The target is the putative Se/S carrier protein-like domain-containing protein from Desulfitibacter.

Target sequence: MLYIITFSSTYQALNFEKKFLSTKLIFTLRPVPREISSSCGIAAQIETDENAIDSIWEECIVDRMEPDGLYSLVSLNNKNIIKLIKKRQV

Starting minibinder: SREERRFYEEFIKRLHSPKSASELEEILNEGRRKVRDSPEARKIVLKFIKIGAVYWKEEGNEEKVEVLKRYIKLMN

Modelled complex:
Amino acid sequence: MLYIITFSSTYQALNFEKKFLSTKLIFTLRPVPREISSSCGIAAQIETDENAIDSIWEECIVDRMEPDGLYSLVSLNNKNIIKLIKKRQV
Amino acid sequence: SREERRFYEEFIKRLHSPKSASELEEILNEGRRKVRDSPEARKIVLKFIKIGAVYWKEEGNEEKVEVLKRYIKLMN
């Protein structure tokens, strides 16, 4: 399954990459999808399962990477749909 | 550094906002000059240029995509 994590800044997206580049996690940095925000930014697109993504989200919070949101990308009737799963509590 | 962090935040925003391929080239040349003495910063700028190519491809602007591809080749 595909997931998107957004961050409060580009620097935090780079910190995400630095932490997970040496792991087995399958991810890439990409522009924040327009469905999420019209503003410019960088997000992590992650291919993993439901249990692993919850752990990754919590690691981002614990490591103070300031993730803003966790989204799923779901293919439905030949369309890709992005749905909000978690939002960082203020 | 704080100055480096500010540069990266501004640079990615500028890559996604040029009105023309010529303006994009100006932004890219400024980025190249800024990082010419730092191999580590050069790697980060190259990463943002690659992400910028994805951005303009998704926008359907092939002229900007080709400019970004040329700079990827130049900075590799």

All structures and outcomes here reflect how a predictive model sees the interface, and none is a laboratory measurement.

## Trial 1: R5F

R5, in the binder's first helix, rests against target Y11. Replacing it with phenylalanine is predicted to be harmless, and the starting sequence remains the working design. F5 touches target Y11 and L14, while binder K13 gains contact with target C40 and binder E9 loses its hydrogen bond to the Y11 backbone. These gains and losses may cancel.

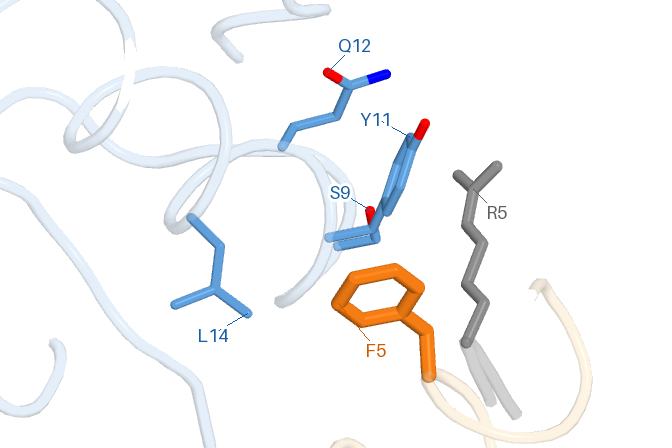
R5F beside target S9, Y11, Q12 and L14, with the old side chain in gray, the new one in orange and target residues in blue. Only one of the repeated predictions is pictured each time, with dashes for its possible hydrogen bonds; the text follows the consensus of the predictions, so the two can differ.

## Trial 2: E9A

Binder E9, a turn further along, lies against target S9 and T10, hydrogen bonding to T10 and to the backbone of T10 and Y11. The alanine variant is expected to be a weaker binder and is dropped. A9 only grazes T10. In this setting, the likely cost is giving up the carboxylate's hydrogen bonds with nothing to compensate.

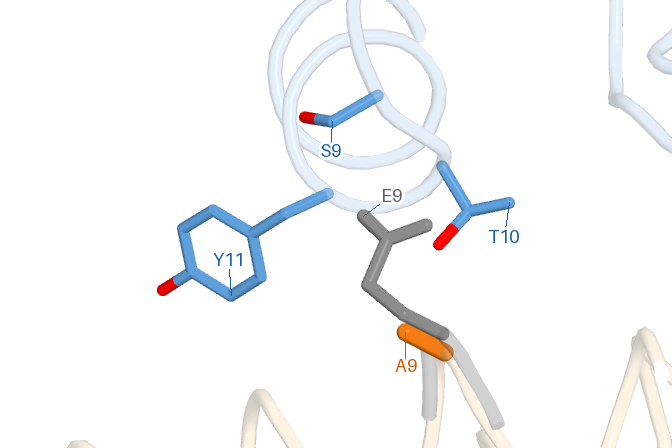
E9A with target S9, T10 and Y11.

## Trial 3: Y55M

Y55, in the binder's third helix, sits on target P31 and hydrogen bonds to target R34. Methionine here is predicted to weaken binding, so tyrosine stays. M55 still meets P31, but the bond to R34 disappears, as does binder E9's packing against target S9. Methionine has neither a hydroxyl nor a flat ring to lay against proline, and either could matter.

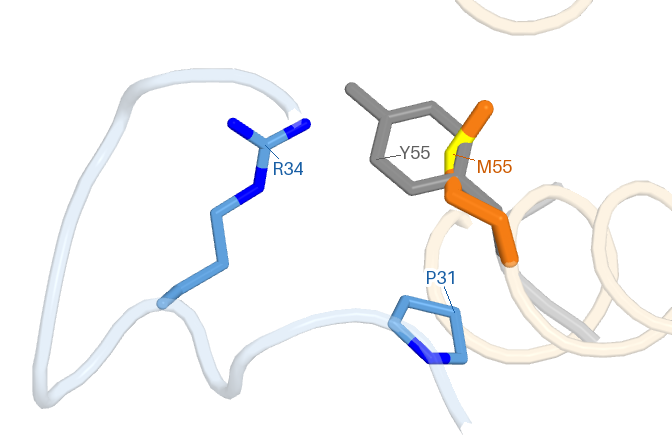
Y55M with target P31 and R34.

## Trial 4: E9R, I44F and E59L

Binder E9 hydrogen bonds around target T10, I44 in the third helix brushes target L14, and E59 forms a salt bridge with target R34. Together the substitutions are predicted to be very harmful, and all are discarded. The model cannot place this variant with confidence. Reversing a charge, adding bulk and removing a salt bridge are all plausible causes, and the trial cannot separate them.

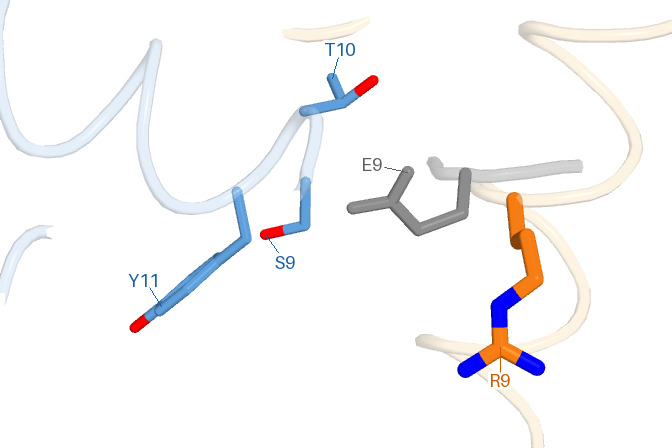
E9R near target S9, T10 and Y11, with the variant laid onto the earlier design's pose.

## Trial 5: F48L

F48, in the binder's third helix, presses against target T10, L14 and I42. Leucine is predicted to strengthen binding, and F48L enters the working design. L48 touches T10 and I42 only lightly. Binder K47 also loses contact with L14, and binder E9 loses its bond to the target's Y11 backbone. These losses do not explain the gain, though a smaller hydrophobic side chain may let the helix settle more comfortably.

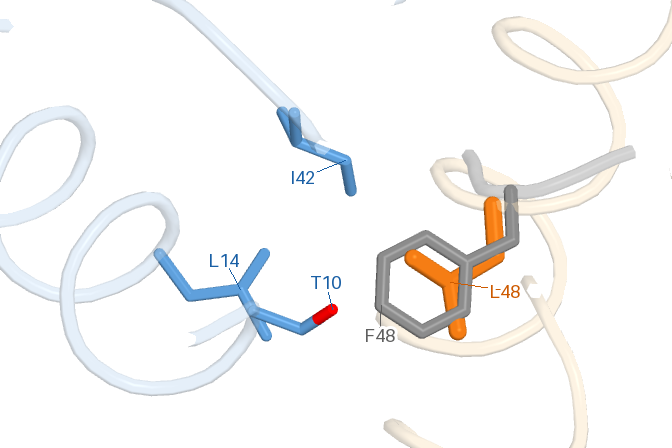
F48L with target T10, L14 and I42.

## Trial 6: R5V, L48T and I51T

Binder R5 now hydrogen bonds to target Y11 as well as resting on it, L48 skims target T10 and I42, and I51 nestles among target L29, R30, P31 and I42. The triple variant is expected to be a much weaker binder and is not kept. No reliable binding pose emerges. Two polar threonines may suit this largely hydrophobic surface poorly, although R5V could also contribute.

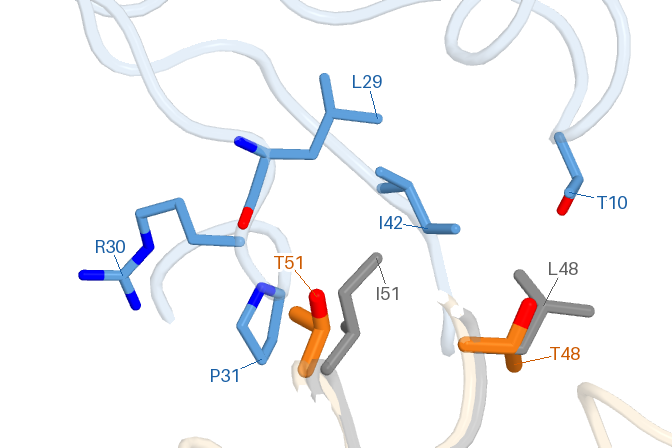
I51T and L48T near target T10, L29, R30, P31 and I42, with the variant laid onto the earlier design's pose.

## Trial 7: L48F, I51F and V54I

All three substitutions enlarge residues in the binder's third helix. L48 lies lightly on target T10 and I42, I51 meets target L29, R30, P31 and I42, and V54 touches P31. The combination is predicted to weaken binding sharply, and the working design is unchanged. The variant's placement is uncertain. Extra bulk on successive turns may keep the helix from seating against the target's strands.

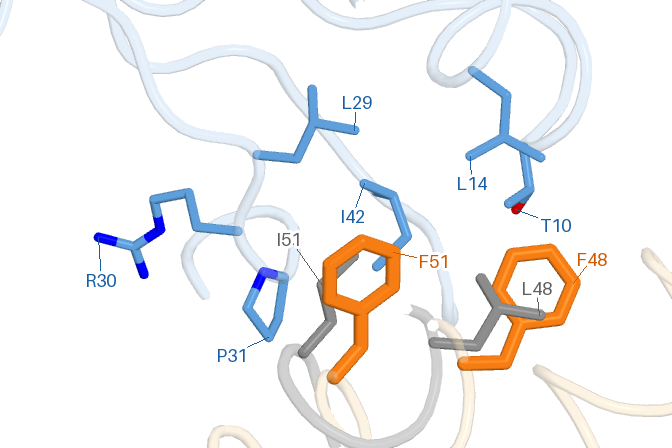
I51F and L48F with target T10, L14, L29, R30, P31 and I42.

## Trial 8: E9I

In the working design, binder E9 contacts target S9 and T10 and hydrogen bonds to T10, including its backbone. Isoleucine is predicted to be very harmful and is rejected. I9 makes only glancing contact with target T10 and Y11. Binder I12 gains contact with T10, but binder R5 loses its bond to Y11. A branched hydrocarbon probably fits poorly against polar groups that it cannot hydrogen bond to.

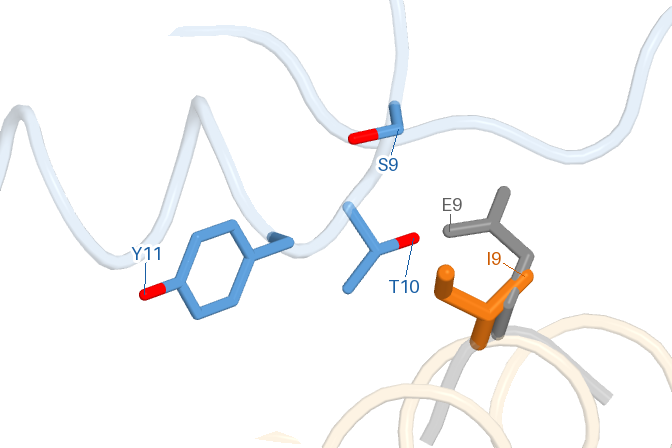
E9I with target S9, T10 and Y11.

## Trial 9: E9G, I12V and I44V

Here three binder residues shrink: E9, which bonds to target T10; I12, which rests on target I42; and I44, which grazes target L14. The set is predicted to be helpful, and all three join the working design.

G9 hardly touches T10, V12 keeps the I42 contact, and V44 sits more fully on L14. Binder R5's bond to target Y11 is lost. Smaller side chains may allow a closer fit, but no one substitution can take the credit. The glutamate's hydrogen bonds are evidently dispensable in this combination.

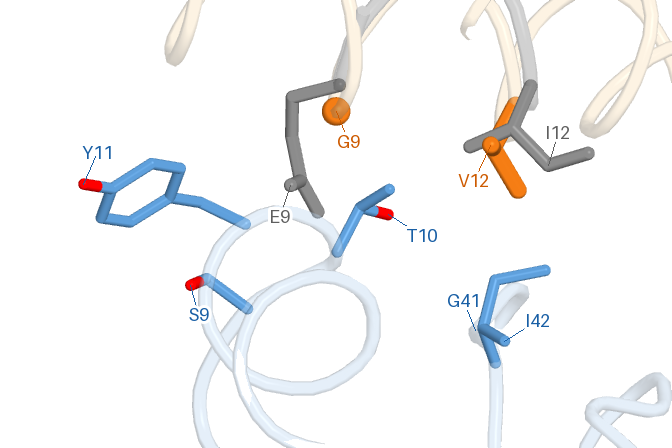
E9G and I12V with target S9, T10, Y11, G41 and I42.

## Trial 10: Y8A, V12Q and I51E

Binder Y8 brushes target T10 and L14, V12 lies on target I42, and I51 fills the patch formed by target L29, R30, P31 and I42. This variant is expected to be a far weaker binder and is set aside. The model finds no convincing arrangement for the complex. Burying a charge and a polar amide beside I42 is likely costly, and removing the Y8 ring may add to the damage.

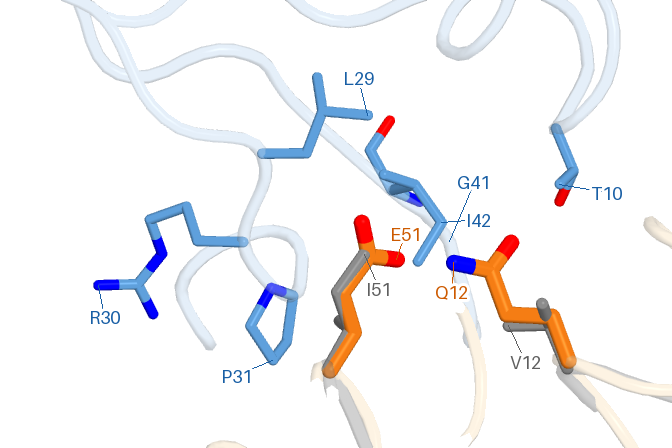
I51E and V12Q near target T10, L29, R30, P31, G41 and I42, with the variant laid onto the earlier design's pose.

## Trial 11: L48F

Binder L48 now rests on target T10. Restoring the original phenylalanine, this time alone, is predicted to weaken binding, so leucine is retained. F48 reaches target L14 as well as T10, and binder K47 regains L14, while binder V44 loses it. The ring may crowd its neighbors. As in trial 5, leucine comes out ahead despite touching less of the target.

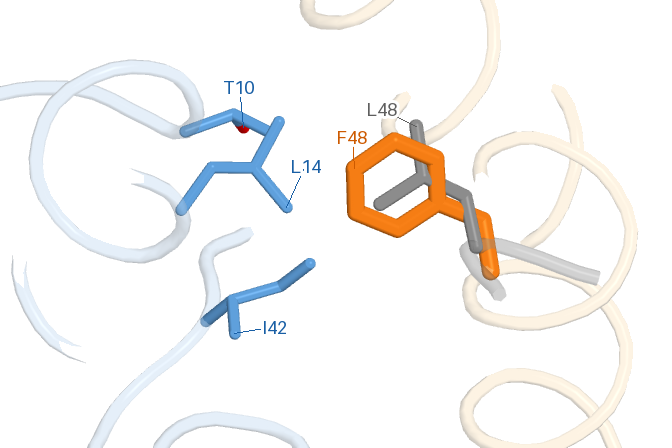
L48F with target T10, L14 and I42.

## Trial 12: V44T

Binder V44 leans on target L14. Threonine is predicted to be harmless but offers no advantage, and the working design keeps valine. T44 holds the same contact. The two side chains have nearly the same branched shape, which suggests that this spot can accept a hydroxyl when size is preserved.

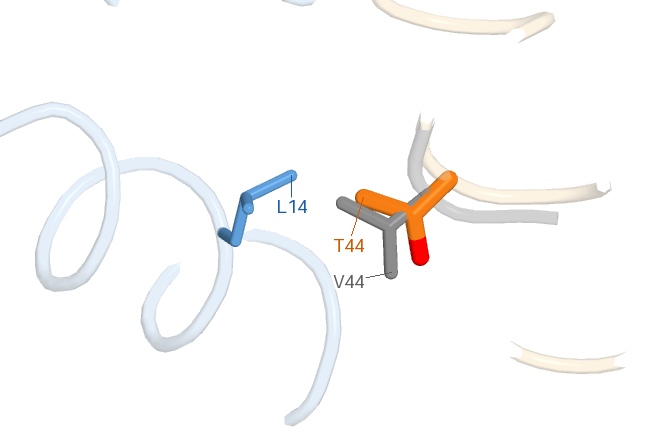
V44T with target L14.

## Trial 13: V12Y

V12, in the binder's first helix, contacts target I42. The tyrosine variant is expected to be a stronger binder and becomes the working design. Y12 lies across target G41 and I42 and hydrogen bonds to the G41 backbone, while binder R5 recovers its bond to target Y11. Glycine leaves its backbone exposed, likely giving the ring room to approach and the hydroxyl a partner.

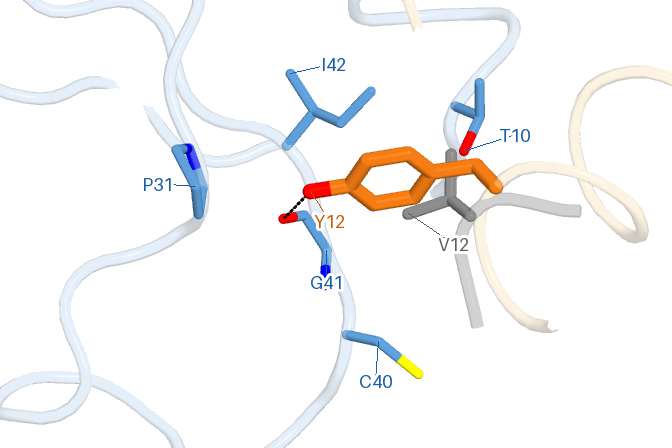
V12Y with target T10, P31, C40, G41 and I42.

## Trial 14: S1N, G9I and E26R

Binder G9 just grazes target T10. Neither S1, at the binder's tip, nor E26, in its second helix, has lasting contact with the target. The three substitutions are predicted to be harmful, and none is carried forward. I9 meets target Y11, while N1 and R26 make no steady contact. Isoleucine is the natural suspect given trial 8, but indirect effects of the other two cannot be excluded.

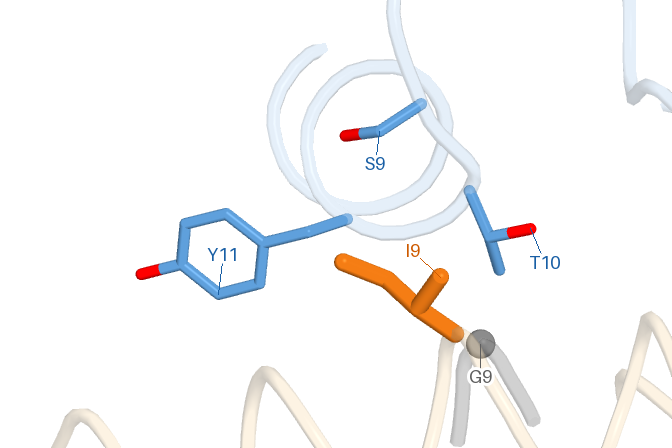
G9I with target S9, T10 and Y11.

## Trial 15: I51M

Binder I51 is cradled by target L29, R30, P31 and I42. Methionine alone is predicted to weaken binding greatly, so isoleucine stays. M51 keeps L29, R30 and I42 but loses P31. Hydrophobicity seems insufficient here: the patch probably needs isoleucine's compact, branched shape. That would also fit the poor showing of the variants carrying threonine, phenylalanine or glutamate at this position.

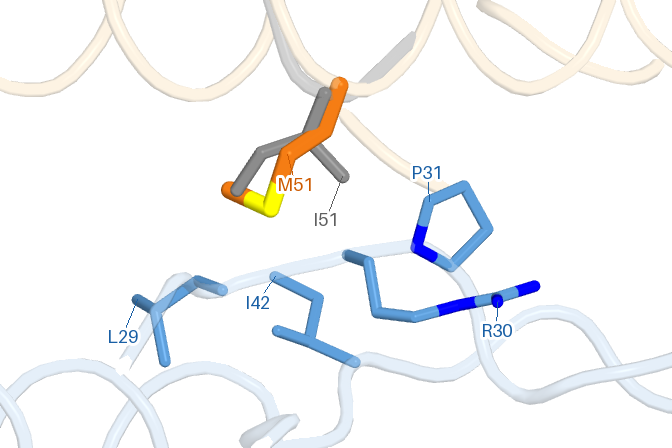
I51M with target L29, R30, P31 and I42.

## Trial 16: H16V

H16, further along the binder's first helix, touches C40 in a target loop. Valine is predicted to be harmless, and with nothing gained the histidine remains. V16 also touches C40, suggesting that simple packing suffices. The hydrogen bonds from binder R5 to target Y11 and from binder Y12 to target G41 both drop out without an apparent penalty, a caution against leaning too hard on any one modelled bond.

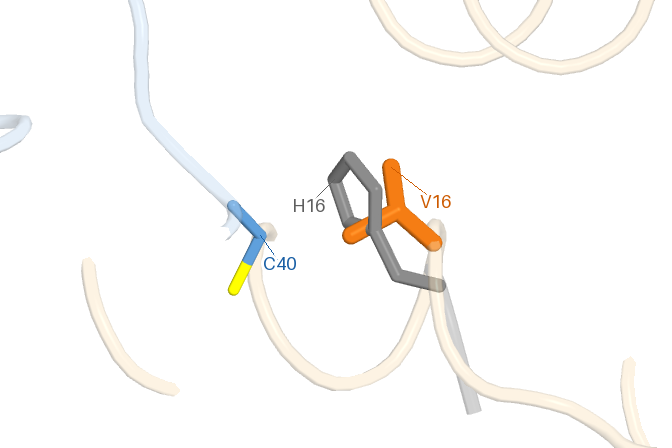
H16V with target C40.

## Trial 17: R5D

Binder R5 rests on target Y11 and hydrogen bonds to it. Reversing its charge with aspartate is predicted to leave binding about the same, and the working design keeps arginine. D5 still contacts Y11, without the hydrogen bond. Since phenylalanine was also tolerated, this position appears to care little about charge or shape.

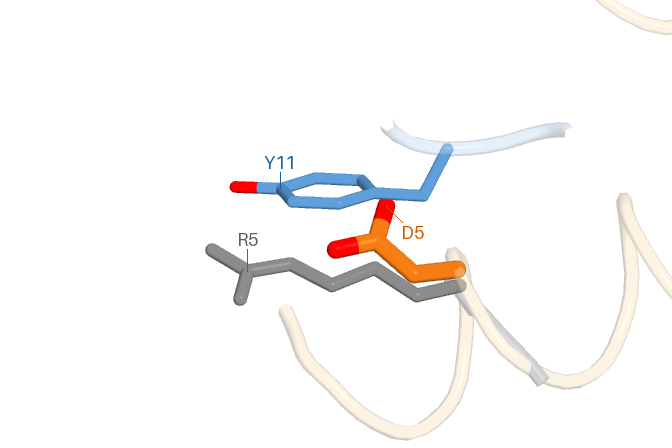
R5D with target Y11.

## Trial 18: Y12F

Binder Y12 covers target G41 and I42 and bonds to the G41 backbone. Phenylalanine, which removes only the hydroxyl, is predicted to be harmful, so tyrosine is kept. F12 preserves the packing but cannot make that bond, and binder R5's bond to target Y11 also goes. The hydroxyl therefore seems to contribute, although trial 16 leaves doubt that the G41 bond is the whole explanation.

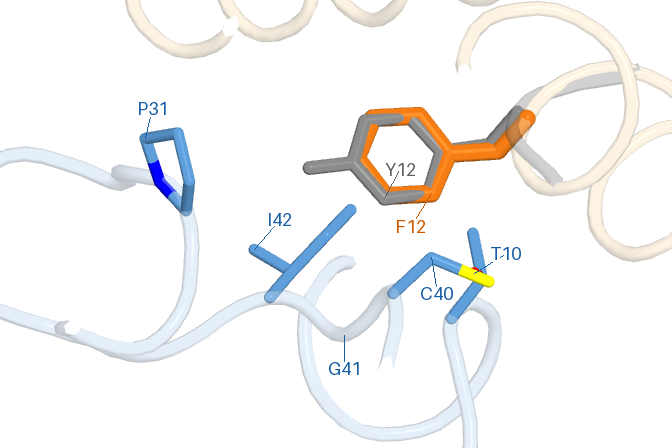
Y12F with target T10, P31, C40, G41 and I42.

## The resulting design

The best design overall comes from trial 13 and differs from the start by E9G, I12Y, I44V and F48L. It is expected to be a much stronger binder than the starting sequence, and its interface is modelled with confidence.

Final sequence: SREERRFYGEFYKRLHSPKSASELEEILNEGRRKVRDSPEARKVVLKLIKIGAVYWKEEGNEEKVEVLKRYIKLMN

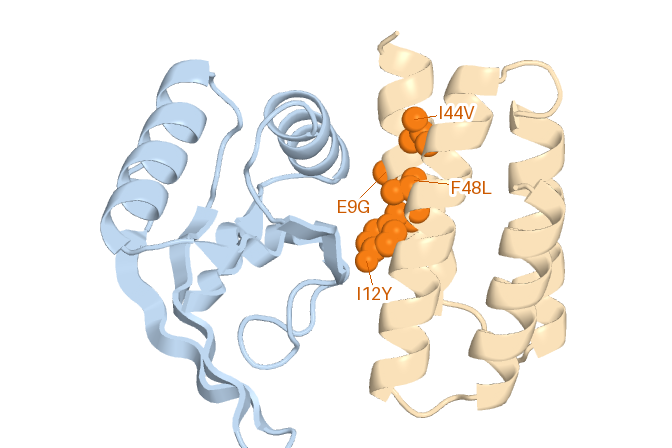
The whole final complex, with the target in pale blue, the binder in pale orange and side chains that differ from the start as orange spheres.

## What this target wants

The predictions favor a closely fitted hydrophobic center. Binder position 51 wants isoleucine against target L29, R30, P31 and I42, and every variant that changes it fares much worse. Position 12 does best with tyrosine, offering a ring for target G41 and I42 and a hydroxyl for the G41 backbone. Position 48 prefers leucine to phenylalanine, and a small branched residue at 44, valine or threonine, suits target L14.

Around this center, binder V54 and Y55 cover target P31, with tyrosine favored over methionine at 55. Binder K47 and E58 form salt bridges with target E17 and R30, though neither is tested by substitution. Positions 5 and 16, facing target Y11 and C40, appear tolerant. Position 9 depends on context: glutamate is preferred to alanine or isoleucine, yet glycine works when it arrives alongside smaller residues at 12 and 44.

The predictions argue against isoleucine at 9, extra bulk at 48 and even a mild change of shape at 51. Combinations that put polar or charged side chains into the hydrophobic center are also best avoided. On this surface, fit appears to matter more than how much of the target a side chain touches.